The target is 7,8-dihydroneopterin aldolase from Lactobacillaceae: MMYYISLHNMRFHSHIGVLPEEKVVGQNIQIDLKVKVDADPTDDDLKSTVSYADFYPTIAKVIDNNQVDLVETLAQTVIAAIKNIDSRIMTVNVRIRKQGTPIDGVLDDVEIEMEH

The starting binder is a nanobody: EVQLVESGGGVVQPGGSLRLSCAASGFTDRYLFMSWVRQAPGKGPEWVSWIFIKNNGPFYADSVKGRFTISRDNSKNTLYLQMNSLRPEDTALYYCATDSPTTGRFESSSQGTLVTVSS

Folding the sequences together gives this model.
């Protein structure tokens, strides 16, 4: 059986970026996660399903342990870590939003979406 | 309450190998990860590797990938770090740690074992 588990708008403080001031000051980011699972929820048994309780702390671990220049690199690492949680995870979609991006214009944020 | 005791540090020449061990007692299933962290003289802590306790799935910092191998013996609650092709920049105090399952943040650590890579 195929179904999705989604975690919305997880908020973190990250020192990601290529600019020296981004690396020192850091910035708030928001992450959405959508995970496609191939599992059969049976007999109301927790072990028959993928434990989504592990998703948030796994992402937090990745963010705390990585100081990378590119959001795309962070997204790749998150996807790899989430896939490693359970072999029944088929596809991982991650969206990472950066606030306060130095773009000359009026917008709320910049979002990178990656899926594998 | 988890108690972590590491061993296996020492002095080794460049290109050499060492294997670190971290024995855990009082360990419970509330922990999601175990990690190796190192701190070089005059520098801040740097994570080296971490492993999911559930399935022993490993992750590595780019600086050690291909040279270091993290593993865990579930029956002994012992974490290992096999360090090969050691370089002078690997010189550091190495310690193991457990992280909170709710935040992924550091909760407990060992005191550390010194690894010195020099000719």
């Amino acid at each position: 059986m195929m179904y999705y588990i989604s975690l919305h708008n997880m908020r973190f403080h990250s020192h990601i970026g290529v600019l020296p001031e981004e690396k020192v000051v850091g910035q708030n980011i928001q992450i959405d996660l959508k995970v496609k699972v191939d599992a059969d929820p049976t007999d109301d048994d927790l072990k028959s399903t993928v434990s989504y309780a592990d998703f948030y702390p796994t992402i937090a671990k990745v963010i705390d342990n990585n100081q990378v220049d590119l959001v795309e690199t962070l997204a790749q690492t998150v996807i790899a870590a989430i896939k490693n949680i359970d072999s029944r995870i088929m596809t991982v979609n991650v969206r990472i939003r950066k606030q306060g991006t130095p773009i000359d214009g009026v917008l709320d944020d910049v979002e990178i979406e990656m899926e594998h | 309450e988890v108690q972590l005791v590491e061993s296996g540090g020492g002095v080794v020449q460049p290109g050499g190998s060492l294997r670190l061990s971290c024995a855990a007692s009082g360990f419970t299933d509330r922990y999601l990860f175990m990690s190796w962290v190192r701190q070089a003289p005059g520098k801040g802590p740097e994570w080296v590797s971490w492993i999911f306790i559930k399935n022993n799935g490993p992750f590595y910092a780019d600086s050690v990938k291909g040279r270091f191998t993290i593993s865990r013996d579930n029956s002994k609650n012992t974490l290992y770090l096999q360090m090969n092709s050691l370089r002078p920049e690997d010189t550091a105090l190495y310690y193991c740690a457990t992280d909170s399952p709710t935040t992924g943040r550091f909760e407990s650590s060992s005191q550390g074992t010194l690894v010195t890579v020099s000719s």

The site is mostly helical, spanning target residues D54 to N65 and T77 to I85, with neighboring loops. It offers charged side chains (D54, K61), amides (N65, N84) and nonpolar surface (P57, A80, A81, I85). Numbering runs sequentially along each chain and follows no antibody scheme. Every structure and outcome here is computed, and none is measured.

## Step 1: F52Q and T102G

Binder F52 rests against target T58, N84 and I85, while T102 has no lasting contact. What do F52Q and T102G do?

Result: The pair is predicted to be advantageous and becomes the current lead. Q52 hydrogen-bonds to target N84 and the A81 backbone, and the G102 backbone bonds to target D64. These bonds may outweigh binder L32 losing touch with target D54.

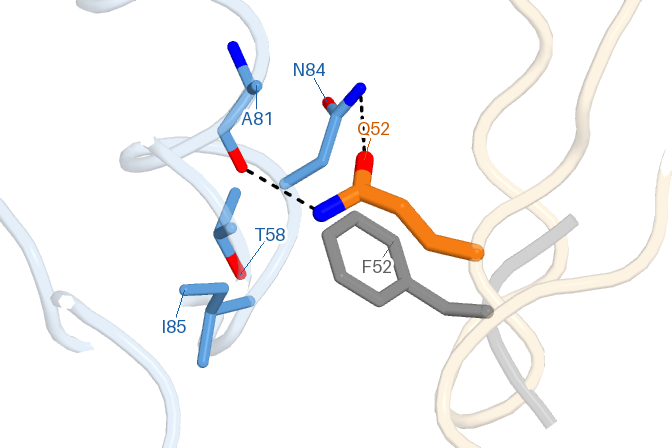
F52Q beside target T58, A81, N84 and I85, with the old side chain gray, the new one orange and target residues blue. Each close-up shows one of several predicted models, with close polar atoms joined by dashes; only those that persist from model to model count as bonds in the text.

## Step 2: P101N and G102N

Binder P101 lies against target A60 and K61, and G102 bonds to target D64. How does this loop take P101N and G102N?

Result: The changes are predicted to be very damaging, and no reliable pose emerges. The loop may need proline's rigidity, glycine's freedom, or both.

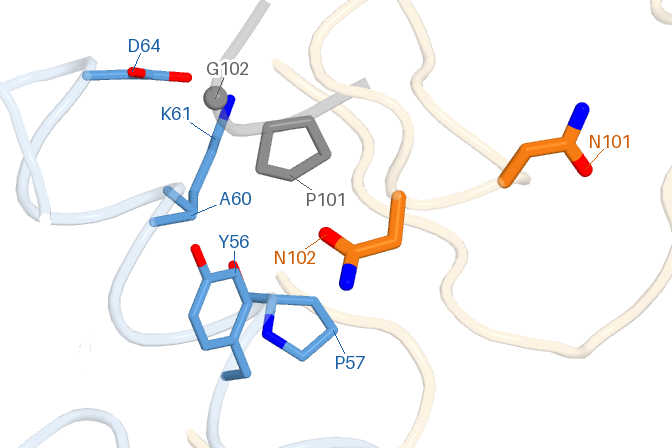
G102N and P101N, overlaid on the earlier pose, near target Y56, P57, A60, K61 and D64.

## Step 3: F33Y and W50T

Binder F33 contacts target P57, T58 and K61, while W50 contacts target K61, V62 and N65. What follows from F33Y with W50T?

Result: Binding is predicted to weaken sharply, with no trustworthy placement. Threonine may leave target K61 uncovered, or the added tyrosine hydroxyl may not fit.

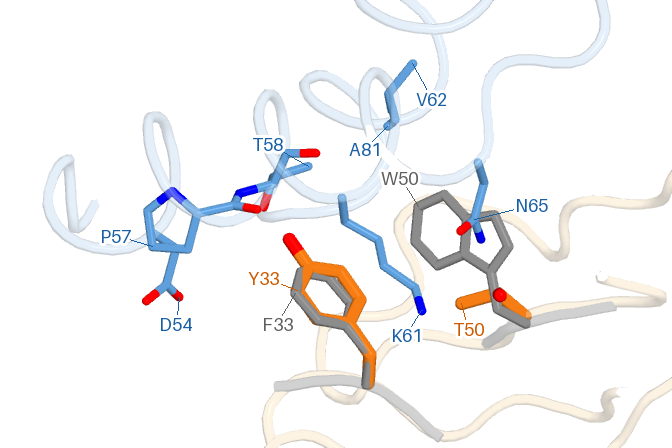
F33Y and W50T, overlaid on the earlier pose, around target P57, T58, K61 and N65.

## Step 4: Q52R and P101G

Binder Q52 bonds to target A81 and N84, and P101 meets target A60 and K61. How do Q52R and P101G fare?

Result: They are predicted to be very harmful, leaving the pose uncertain. Arginine adds length and charge, and glycine may loosen the loop; either could be responsible.

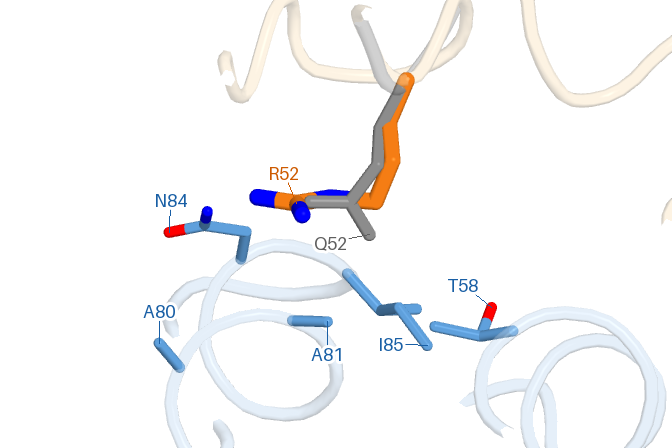
Q52R, overlaid on the earlier pose, near target A81, N84 and I85.

## Step 5: Q52N and P101A

With the same contacts at stake, what about the gentler Q52N and P101A?

Result: These too are predicted to be highly damaging, with no settled pose. The shorter amide may miss its partners, though the loss of proline, shared with steps 2 and 4, is also a plausible cause.

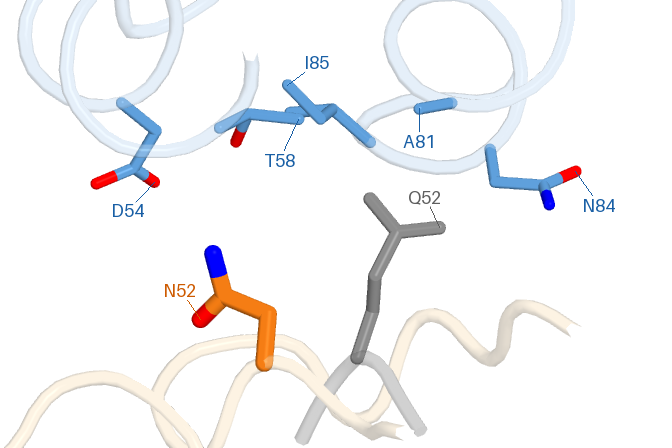
Q52N among target D54, T58, A81, N84 and I85.

## Step 6: Q52Y and F59M

Binder Q52 still bonds to target A81 and N84, and F59 sits on target T77 and A81. What happens with Q52Y and F59M?

Result: The pair is predicted to strengthen binding and becomes the current lead. Y52 hydrogen-bonds to target D54 and rests against it and I85, while M59 covers target A80, A81 and N84. Binder L32, W47 and G57 gain contacts with target D54, Q67 and N84, respectively, though binder F33 leaves target P57. Tyrosine plausibly suits this mixed surface by offering both a ring and a hydroxyl, and flexible methionine may mold to the alanines.

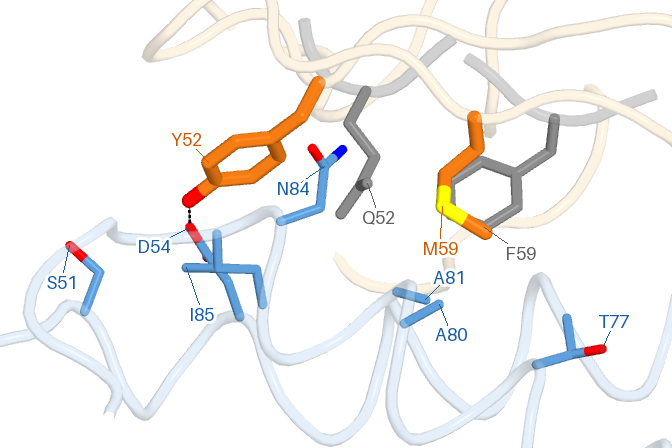
Q52Y and F59M with target D54, T77, A80, A81, N84 and I85.

## Step 7: L32R and F33D

Binder L32 touches target D54 and P57, and F33 touches target T58 and K61. What comes of placing opposite charges near target D54 and K61 through L32R and F33D?

Result: Predicted binding weakens greatly, and the pose is unresolved. Exposed charge pairs may not repay the loss of nonpolar packing.

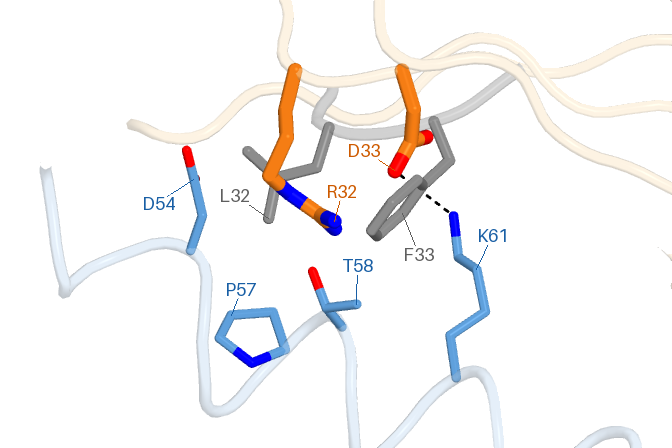
L32R and F33D facing target D54, P57, T58 and K61.

## Step 8: S35T and T103R

Binder S35 hydrogen-bonds to target K61, while T103 grazes target P57, A60 and K61. Do S35T and T103R matter?

Result: They are predicted to be helpful and join the current lead. T35 keeps the bond, R103 only brushes target A60 and D64, and the binder P58 backbone gains a bond to target N84. Arginine may be drawn toward the acidic D64, but neither change can be credited alone.

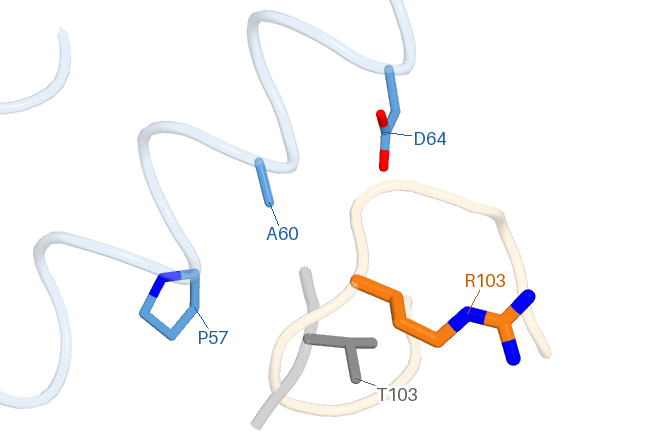
T103R near target P57, A60 and D64.

## Step 9: P58E and G104N

Through their backbones, binder P58 bonds to target N84 and binder G104 to target D64 and N65. What do P58E and G104N bring?

Result: The pair is predicted to be harmful. E58 keeps its bond, but N104 loses steady contact, perhaps because the loop needs a shape that glycine adopts most easily. Contacts elsewhere are both gained and lost.

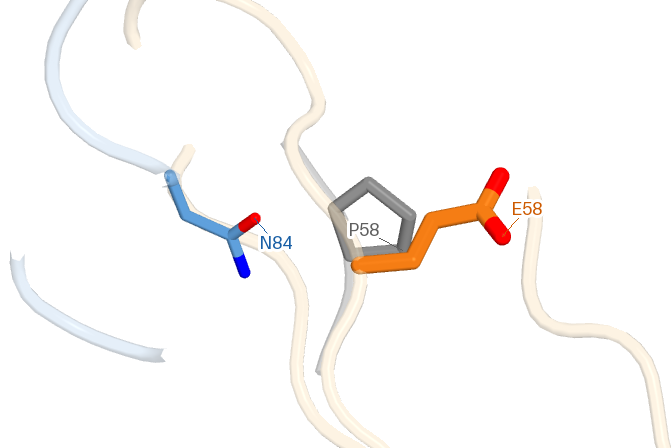
P58E beside target N84.

## Step 10: Y52L and S100A

Binder Y52 engages target D54 and I85, whereas S100 has no consistent partner. How do Y52L and S100A compare?

Result: They are predicted to be severely damaging, with no dependable pose. Leucine cannot hydrogen-bond to target D54, although the starting phenylalanine could not either, so the lost ring or an effect of S100A on its loop may contribute.

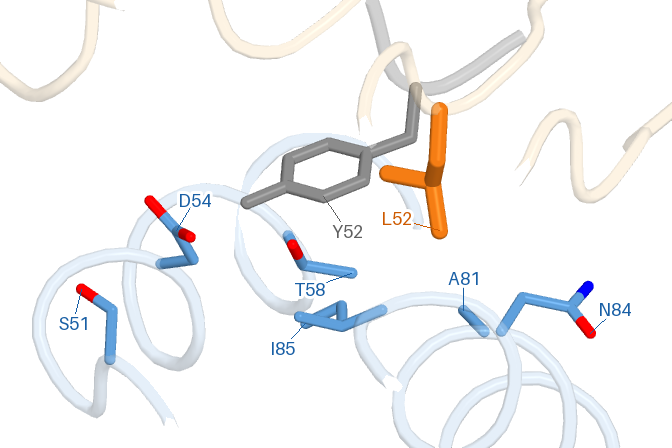
Y52L among target D54, T58, N84 and I85.

## Step 11: T35L and F106L

Binder T35 bonds to target K61, and F106 skims target K61 and N65. What is the effect of T35L and F106L?

Result: Binding is predicted to weaken markedly. Both leucines merely graze target K61, binder D99 stops packing against it, and binder W47 loses target Q67. A small hydroxyl side chain at binder position 35 probably helps hold the lysine in place.

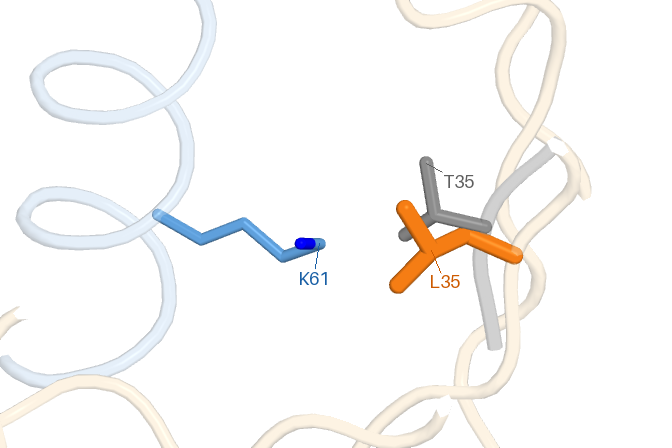
T35L beside target K61.

## Step 12: M59F and R103G

Binder M59 covers target A80 and A81, and R103 lightly touches target A60 and D64. Where do M59F and R103G take the design?

Result: This step is predicted to be damaging. F59 keeps both alanine contacts and adds target T77, while G103 has no steady partner. The contacts do not clearly explain the decline.

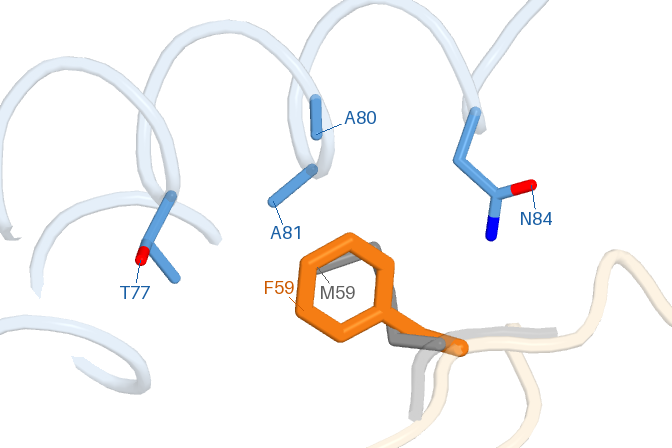
M59F against target T77, A80, A81 and N84.

## Step 13: F33H and G102F

Binder F33 lies on target T58 and K61, and G102 now just brushes target Y56, P57 and A60. What about F33H with G102F?

Result: The combination is predicted to be very harmful and yields no convincing pose. Histidine may be too polar here, or phenylalanine too bulky for the loop.

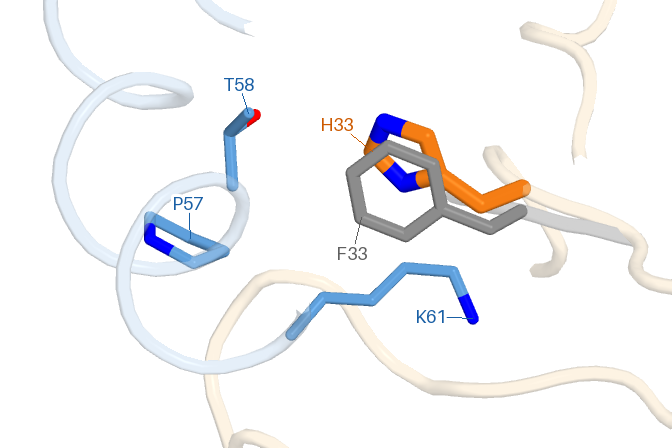
F33H, overlaid on the earlier pose, with target P57, T58 and K61.

## Step 14: W50N and F106L

Binder W50 now spans target K61 and A81, while F106 skims target K61 and N65. How does the interface respond to W50N and F106L?

Result: Predicted binding weakens steeply, and the binder cannot be placed reliably. As in step 3, a small polar residue probably cannot replace tryptophan's broad face, though neither step isolates that change.

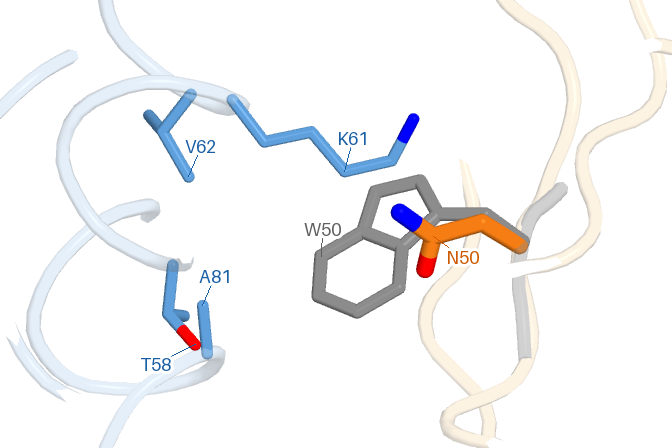
W50N, overlaid on the earlier pose, with target T58, K61, V62 and A81.

## Step 15: K54H and P58H

Binder K54 forms a salt bridge with target D54, and the P58 backbone bonds to target N84. What do K54H and P58H do?

Result: They are predicted to be highly damaging. H58 keeps its bond and adds packing against target N84, but H54 scarcely reaches target D54. Nearby contacts shift, with binder Y52 leaving target I85. The lost salt bridge is a likely cause, since histidine is shorter than lysine and mostly neutral.

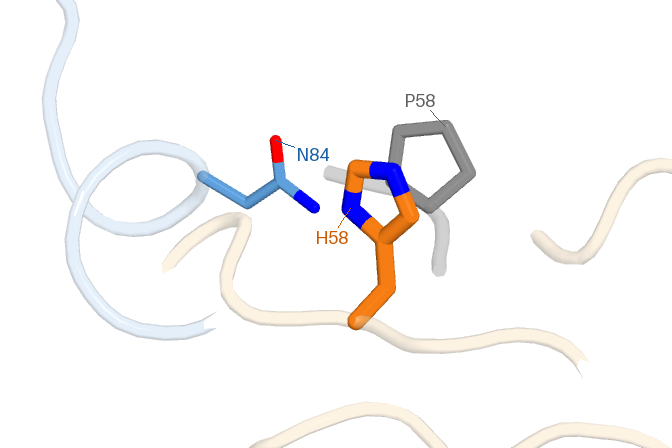
P58H beside target N84.

## Step 16: Y52W and K54L

Binder Y52 and K54 both engage target D54, and Y52 also meets target I85. How do Y52W and K54L fare?

Result: Binding is predicted to weaken greatly, with no credible pose. Removing both the hydroxyl and the positive charge may leave the target's aspartate without partners.

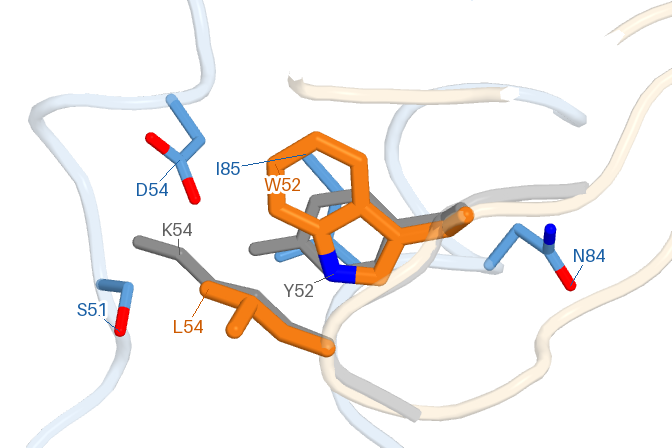
Y52W and K54L, overlaid on the earlier pose, near target S51, D54, N84 and I85.

## Step 17: F33D and P58N

Binder F33 rests on target T58 and K61, and P58 bonds to target N84. What happens when F33D comes with P58N?

Result: The pair is predicted to be very harmful, and placement is uncertain. Other residues at binder position 58 keep its backbone bond, so suspicion falls on the missing ring.

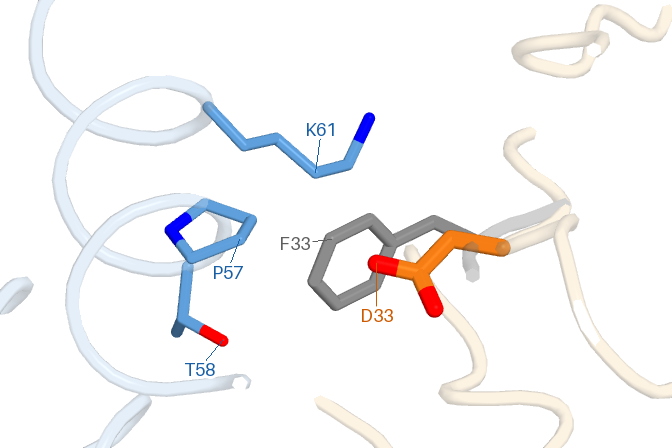
F33D facing target P57, T58 and K61.

## Step 18: F33E and F106L

Binder F33 presses against target T58 and K61, and F106 skims target K61 and N65. Does a longer acid, F33E, behave differently alongside F106L?

Result: This is also predicted to be severely damaging, with no clear pose. Lost aromatic packing again seems likely, though F106L may contribute.

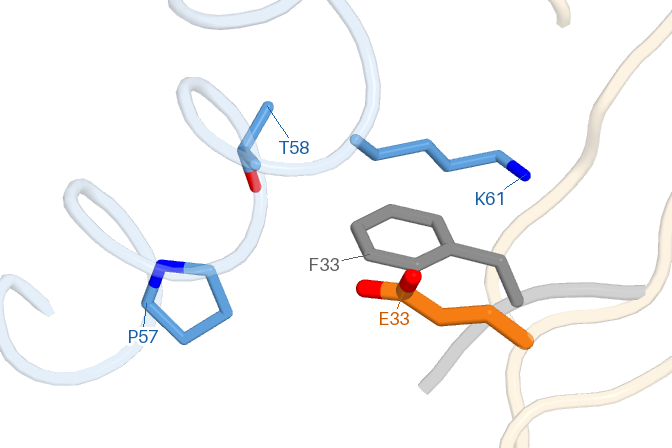
F33E, overlaid on the earlier pose, with target P57, T58 and K61.

## What the target wants

The best design is the current lead from step 8: EVQLVESGGGVVQPGGSLRLSCAASGFTDRYLFMTWVRQAPGKGPEWVSWIYIKNNGPMYADSVKGRFTISRDNSKNTLYLQMNSLRPEDTALYYCATDSPGRGRFESSSQGTLVTVSS

It carries S35T, F52Y, F59M, T102G and T103R, and is predicted to bind far better than the start.

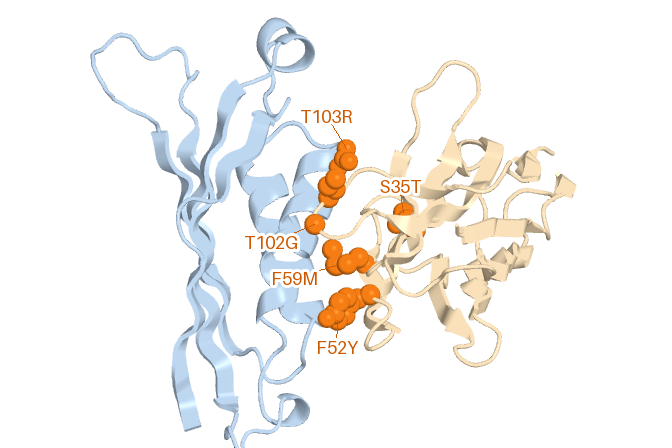
The final complex, with the target pale blue, the binder pale orange and side chains that differ from the start as orange spheres.

Because the changes come in pairs, single-position preferences remain inferences. Around target K61, the predictions favor binder aromatics F33 and W50 for packing, a small hydroxyl side chain at 35, and D99 for a salt bridge. At target D54, they favor binder K54's charge and Y52's ring and hydroxyl, with nonpolar L32 alongside. Flexible, nonpolar M59 appears to suit target A80 and A81.

Backbone bonds complete the modelled interface: binder N55, G57 and P58 reach target N84, binder W47 reaches target N65 and Q67, and binder G104 reaches target D64 and N65. The predictions favor keeping the binder loop's P101, G102 and G104. They disfavor polar or charged replacements for the central aromatics, leucine at 35, and removing the partners of target D54.